Interviewer: The target is a DUF370 domain-containing protein from Acidaminococcus: MYLHVGNNYVVRCDEIIGIFDIRNKRTNIYRFFLKPRLGTDQVIDLTGDFPAASCVVTRDKIILSGISSRTLRKR

The starting antibody Fv, numbered sequentially along each chain, is: VH: QVQLVQSGAEVKKPGASVKVSCKASGYTSTFAEAHWVRQAPGQGLEWMGRIKIDNGDTKYAPRLQDRVTMTRDTSTSTVYMELSSLRSEDTAVYYCARLEINRNKYYWGQGTTVTVSS VL: DVVMTQSPLSLPVTLGQPASISCKSSQSYVEDEGRTALHWFQQRPGQSPRRLIYKLETRSSGVPDRFSGSGSGTDFTLKISRVEAEDVGVYYCMQVLPSLYTFGQGTRLEIK

A model of the two together, with the target as the first chain:
Amino acid sequence: MYLHVGNNYVVRCDEIIGIFDIRNKRTNIYRFFLKPRLGTDQVIDLTGDFPAASCVVTRDKIILSGISSRTLRKR
Amino acid sequence: QVQLVQSGAEVKKPGASVKVSCKASGYTSTFAEAHWVRQAPGQGLEWMGRIKIDNGDTKYAPRLQDRVTMTRDTSTSTVYMELSSLRSEDTAVYYCARLEINRNKYYWGQGTTVTVSS
Amino acid sequence: DVVMTQSPLSLPVTLGQPASISCKSSQSYVEDEGRTALHWFQQRPGQSPRRLIYKLETRSSGVPDRFSGSGSGTDFTLKISRVEAEDVGVYYCMQVLPSLYTFGQGTRLEIK
């Protein structure tokens, strides 16, 4: 089973560790997990030039999506 | 690596049109956007618009939207910018810039000089 | 209409000293949250532009860590902690909205 995370990108649901809201840059997930990893090849940014709404964390990648975490969790 | 090669310099008269090409070599991704940015002599950068490579969707700067058209040919990995009704103010270097979304990287063409003179 | 205003427009700096470039947007896009981002570009003499910093604070690949970006609301700053000779060029901020990309007018950095 696959989750569509934008730009025709899919992730196996059984590889997903978590789906997080990252719009608030004061959160611990943003400050201490995501921010140190931005710009590295661990991060696949599907948002292009626009701000990301969520990140999908898998075993080996962090995927930035313009789709909200609430919407992604309902898929 | 991805390289962008733009078509050569153009000299045009007022009222004519110009079509600049930008060919990507080494291209393997379908998730990309091409932007066109121009720079008049001694001036700053001006964003003209962008085209999404996979579906051809475009957005243009409002000042130019009546005169600019951007297209792409996926079979040749080439994007085009056409500017019509040229004026002397359109004299500039025209850059293409390609964002490979899944690589999070911009690639820039070498620029194309367009000179509009009577 | 969105206007991005940079200051200073000309920035002479002594080698090894810090530099700071301000960029201010004519419209607040904080209230339209998640729909705008700010980027910084560098154009060295005779070269195509290149992206330095994207989405406010993230350095592009290969950009030295002496470059940093910050800001919020309508006020944004690019800092160079220690200017080197290779930093000569023009620096542009660019704001991205859903329908419009807008460059600032540029800041020319020169060595005194």

Designer: All the structures and binding effects we discuss are computed predictions, not measurements.

Interviewer: Is it true that light-chain R35F and E57W would leave binding unaffected?

Designer: No, predicted binding drops, so the starting design remains our template. Light-chain Arg35 only grazes target Phe50 and Pro51, while light-chain Glu57 hydrogen-bonds to target Tyr30 and forms a salt bridge with Lys35. Losing that acid may be the cost, but the mutations come together and the variant cannot be placed reliably.

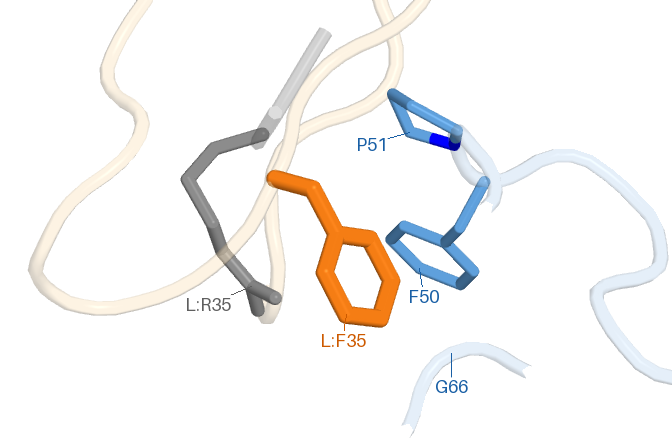
Light-chain R35F near target Phe50 and Pro51, with the old side chain gray, the new one orange and target residues blue. In every panel, a dashed line is a polar contact in that particular model; the discussion ignores those that don't recur across predictions.

Interviewer: How would heavy-chain F31N and Y106R change the interaction?

Designer: They likely wouldn't change it, by the prediction, and the template stays. Heavy-chain Phe31 rests against target Asn7 and Asn8, whereas asparagine finds no lasting partner. Heavy-chain Tyr106 hydrogen-bonds to and lies against target Asp49; arginine offers a salt bridge instead, perhaps compensating for what is lost.

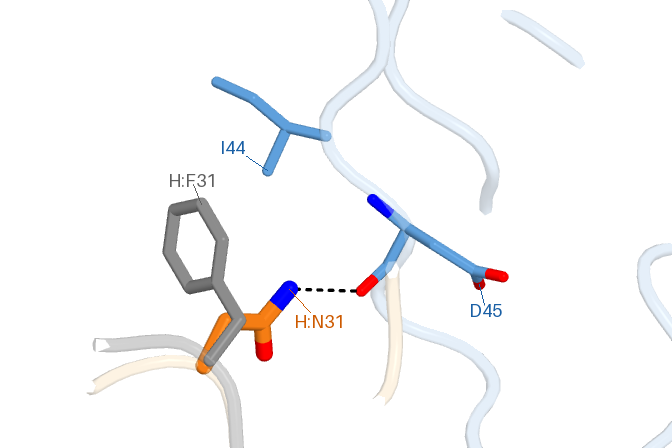
Heavy-chain F31N with target Ile44 and Asp45, the old binder overlaid on the new pose.

Interviewer: Is binding enhanced by light-chain K55E with Y101A?

Designer: No, it is predicted to be greatly diminished. Light-chain Lys55 pairs with target Asp45 and hydrogen-bonds to Thr47 and the backbone of Gly48 and Phe50. Light-chain Tyr101 hydrogen-bonds to target Asp49. The variant has no dependable pose, but glutamate would plausibly repel this acidic stretch, and alanine lacks tyrosine's ring and hydroxyl.

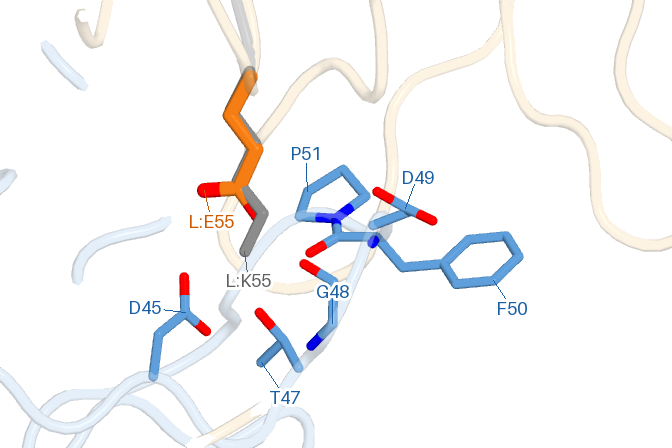
Light-chain K55E overlaid on the earlier pose, with target Asp45, Thr47, Gly48, Asp49 and Phe50.

Interviewer: Do heavy-chain I101V and light-chain L56D make a better or a worse binder?

Designer: A better binder, as modelled, and it becomes the template. Heavy-chain Val101 sits against target Leu46, as isoleucine does. Light-chain Leu56 has no stable partner, but aspartate forms a salt bridge with target Lys25, the likelier source of the gain. Light-chain Tyr101 also picks up contact with target Phe50.

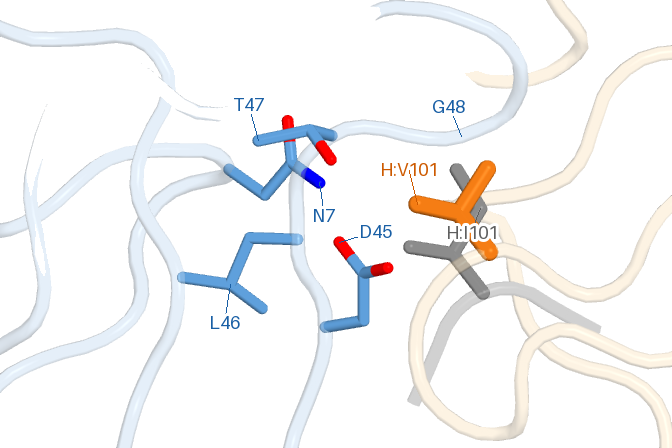
Heavy-chain I101V with target Asn7, Asp45, Leu46, Thr47 and Gly48.

Interviewer: Tell me whether heavy-chain N102W gains or loses affinity.

Designer: Neither; predicted affinity is about unchanged, so it isn't kept. The asparagine skims target Asn7 and Ile44 through Leu46, while tryptophan lies against target Tyr9, Ile44 and Leu46. However, light-chain Lys55 loses its packing against target Phe50, which may offset the added hydrophobic contact.

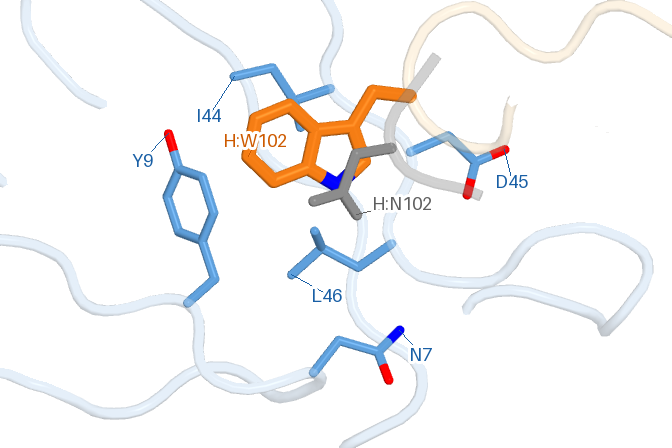
Heavy-chain N102W with target Tyr9, Ile44 and Leu46.

Interviewer: Is it true that light-chain E57D would leave binding unaffected?

Designer: Yes, essentially unaffected in the prediction, and glutamate stays. The shorter acid trades its links to target Tyr30 and Lys35 for a salt bridge with Lys25 and a backbone hydrogen bond to Lys35. Light-chain Lys55 gains a backbone hydrogen bond to target Lys25 but loses packing against Phe50. Either acid seems able to find a lysine here.

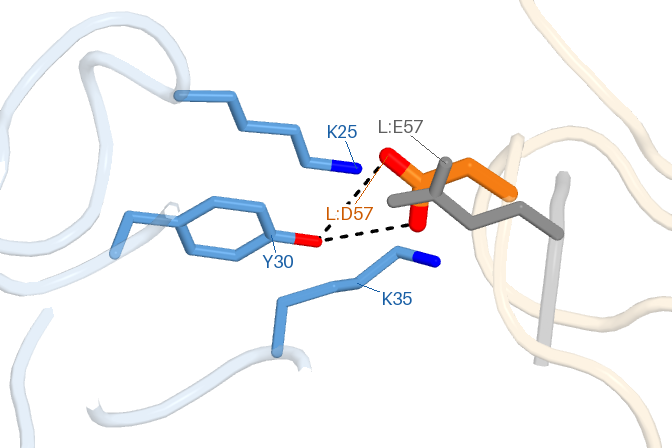
Light-chain E57D with target Lys25, Tyr30 and Lys35.

Interviewer: How would heavy-chain V101I with light-chain P98N change the interaction?

Designer: Little change is expected, and the template holds. Both heavy-chain side chains meet target Leu46. Light-chain Pro98 only brushes target Phe50, and asparagine makes no consistent contact. Nearby, light-chain Ser99 gains packing against target Phe50, while light-chain Tyr101 and Val96 lose theirs against Phe50 and Asp49, respectively.

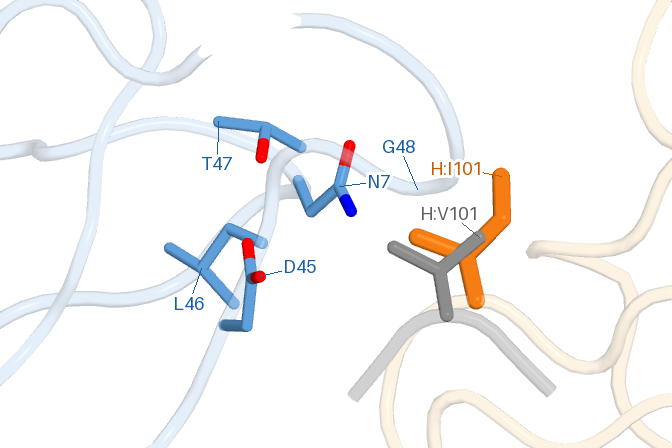
Heavy-chain V101I with target Asn7, Asp45, Leu46, Thr47 and Gly48.

Interviewer: Is binding enhanced by heavy-chain F31Q with light-chain Y101P?

Designer: No, computed binding is diminished. Heavy-chain Gln31 loses phenylalanine's contact with target Asn8 but hydrogen-bonds to Asn7. Light-chain Pro101 gives up tyrosine's hydrogen bond to target Asp49 and its packing against Asp49 and Phe50. That is the probable cost, even though heavy-chain Glu33 no longer sits near the like-charged target Asp49.

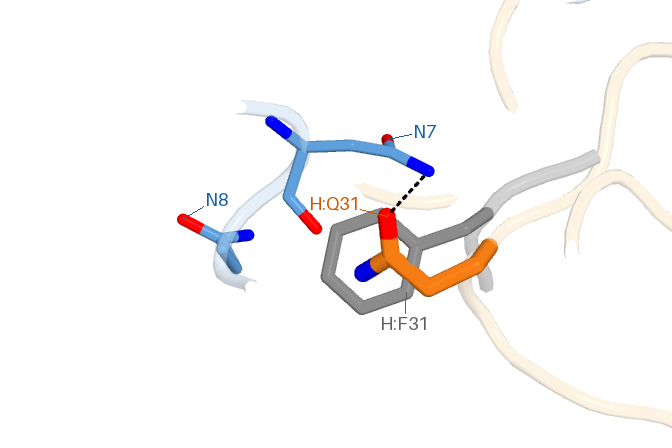
Heavy-chain F31Q with target Asn7 and Asn8.

Interviewer: Does light-chain D56R make this a better or a worse binder?

Designer: A worse binder, by the prediction. The salt bridge with target Lys25 gives way to a positive charge facing another. This step isolates the position, supporting the inference that its negative charge matters.

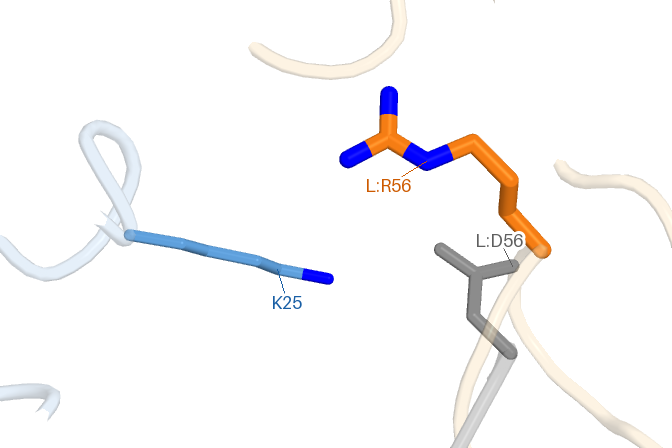
Light-chain D56R with target Lys25.

Interviewer: Tell me whether light-chain R35G with D56L gains or loses affinity.

Designer: It loses predicted affinity. Glycine removes a positive charge near target Arg23 and scarcely reaches Pro51, while leucine forfeits the salt bridge with target Lys25. The lost bridge may outweigh any relief from repulsion, though removing the arginine could carry its own cost.

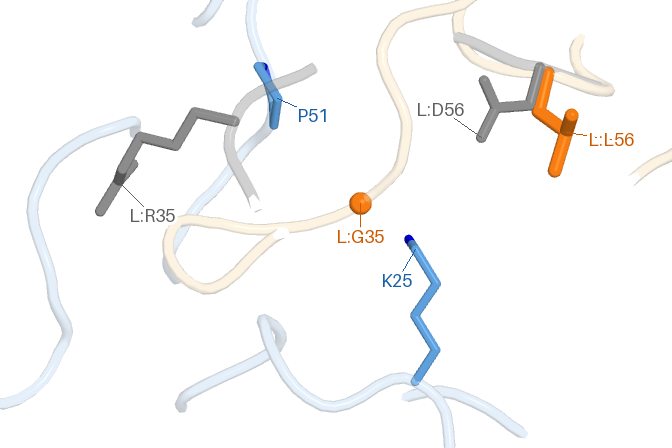
Light-chain R35G and D56L with target Lys25 and Pro51, the old binder overlaid on the new pose.

Interviewer: Is it true that heavy-chain N102G and light-chain A37S would leave binding unaffected?

Designer: No, predicted binding rises sharply, and both enter the template. Heavy-chain Gly102 replaces asparagine's glancing contacts with a backbone-to-backbone hydrogen bond to target Asp45. Light-chain Ser37 keeps alanine's contact with target Pro51, adds Phe50 and hydrogen-bonds to the Asp49 backbone. Heavy-chain Asn104 also bonds to the target Gly48 backbone, and the light-chain Lys55 backbone to target Lys25. Small residues seem to allow a close polar fit, though this step cannot divide the credit.

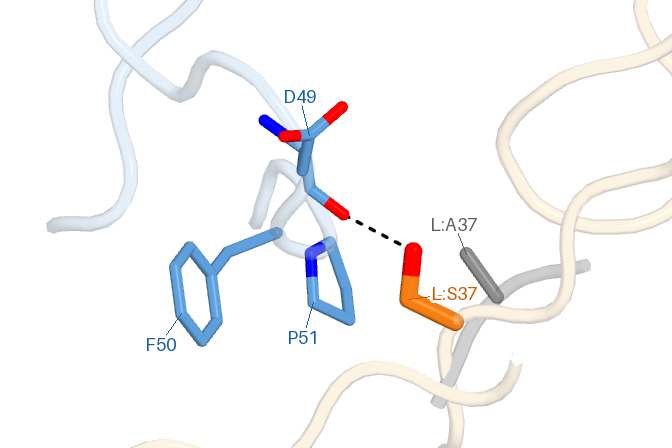
Light-chain A37S with target Asp49, Phe50 and Pro51.

Interviewer: How would heavy-chain G102L change the interaction?

Designer: It is predicted to weaken it. Leucine loses the backbone bond to target Asp45 and merely grazes Ile44 and Leu46. Heavy-chain Asn104 loses its hydrogen bonds to target Asp45 and Gly48, and light-chain Arg35 its packing against target Arg23. Since asparagine and tryptophan also lack that backbone bond, glycine's flexibility may be what permits it.

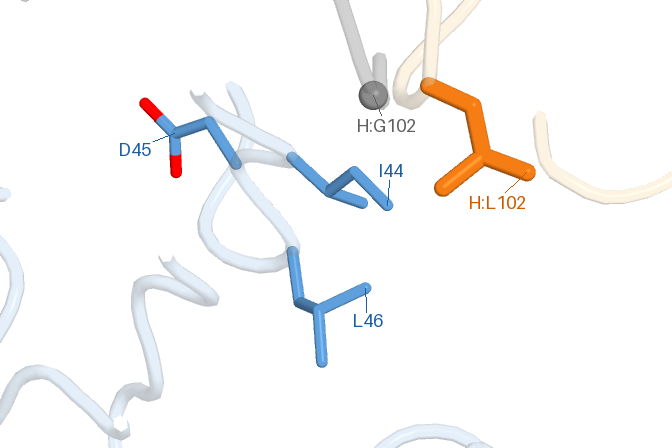
Heavy-chain G102L with target Ile44, Asp45 and Leu46.

Interviewer: Is binding enhanced by heavy-chain L99Y with K105R?

Designer: No, modelled binding is severely diminished. Heavy-chain Leu99 fits against target Gly48, while heavy-chain Lys105 has no regular partner. A tyrosine ring may be too bulky so near the target backbone, but no trustworthy pose emerges to show which mutation is responsible.

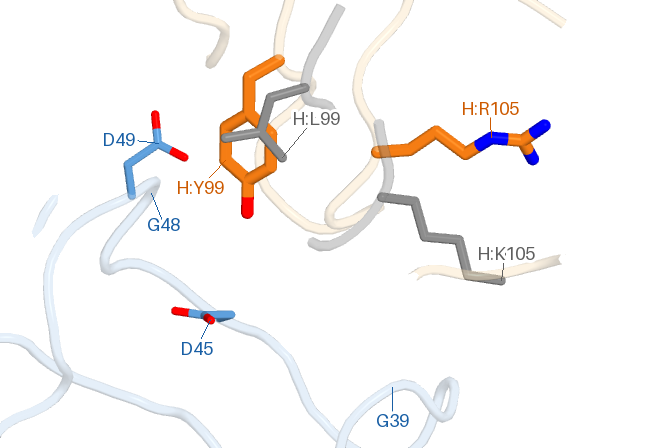
Heavy-chain L99Y and K105R with target Gly39, Asp45, Gly48 and Asp49.

Interviewer: Does light-chain L97Y make a better or a worse binder?

Designer: Neither; it stays comparable in the prediction and isn't kept. Leucine hardly reaches target Phe50, and tyrosine finds no lasting contact, suggesting this side chain contributes little. Light-chain Glu57 gains packing against target Lys35, without evident benefit.

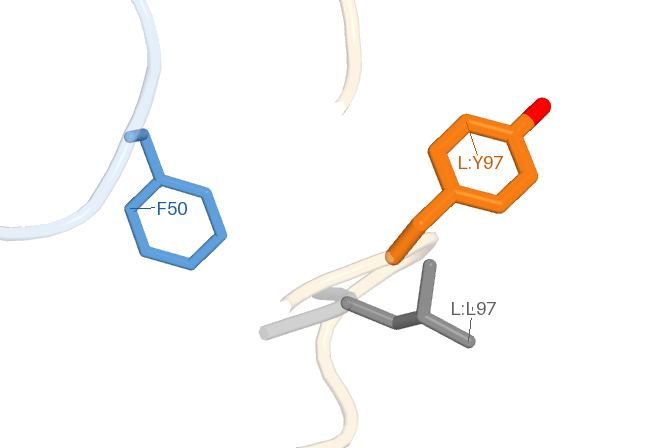
Light-chain L97Y with target Phe50.

Interviewer: Tell me whether light-chain E31Y gains or loses affinity.

Designer: It gains predicted affinity and joins the template. Glutamate has no settled contact, whereas tyrosine lies against target Phe50 and Pro51, whose nonpolar rings plausibly suit an aromatic partner. Light-chain Asp32 gains a salt bridge with target Arg23, and light-chain Glu57 packs against target Lys35. Light-chain His39 shifts its hydrogen bond from the backbone of target Asp49 to its side chain.

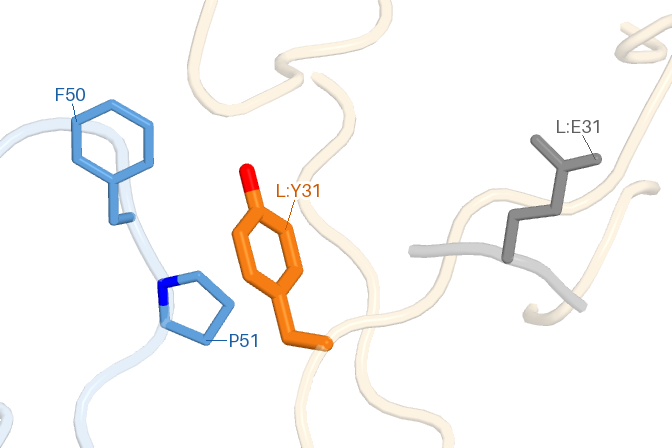
Light-chain E31Y with target Phe50 and Pro51, the old binder overlaid on the new pose.

Interviewer: Which design comes out best overall?

Designer: The one carrying heavy-chain I101V and N102G with light-chain E31Y, A37S and L56D. It has a confidently modelled interface and is predicted to bind far better than the start: VH: QVQLVQSGAEVKKPGASVKVSCKASGYTSTFAEAHWVRQAPGQGLEWMGRIKIDNGDTKYAPRLQDRVTMTRDTSTSTVYMELSSLRSEDTAVYYCARLEVGRNKYYWGQGTTVTVSS VL: DVVMTQSPLSLPVTLGQPASISCKSSQSYVYDEGRTSLHWFQQRPGQSPRRLIYKDETRSSGVPDRFSGSGSGTDFTLKISRVEAEDVGVYYCMQVLPSLYTFGQGTRLEIK

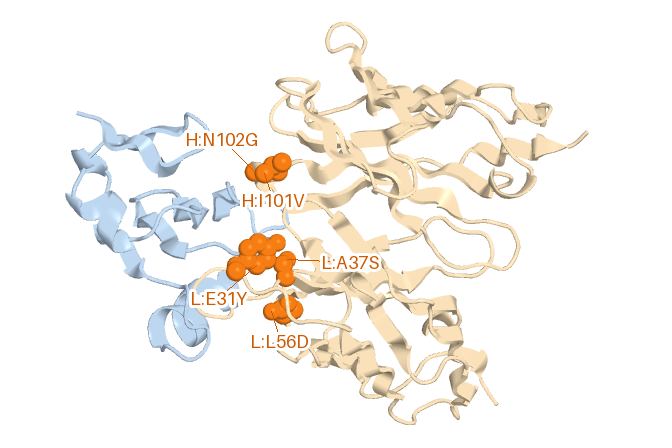
The final complex, target pale blue and binder pale orange, with side chains that differ from the start as orange spheres.

Interviewer: What does this target want from a binder?

Designer: The predictions favor a close fit around target Asp45 through Pro51. Light-chain Lys55 supplies positive charge, while light-chain Ser37, His39 and Tyr101 and heavy-chain Tyr106 hydrogen-bond to target Asp49. Flexible heavy-chain Gly102 and polar Asn104 engage target Asp45, and aliphatic heavy-chain Leu99 covers target Gly48. Around this core, they favor an aromatic ring at light-chain 31 for target Phe50 and Pro51, and acids at light-chain 32, 56 and 57 for target Arg23, Lys25 and Lys35.

They argue against arginine at light-chain 56 and leucine at heavy-chain 102. With less certainty, because the mutations come paired, they also discourage reversing the charge of light-chain Lys55, removing light-chain Tyr101, and placing large aromatics at heavy-chain 99 or light-chain 57.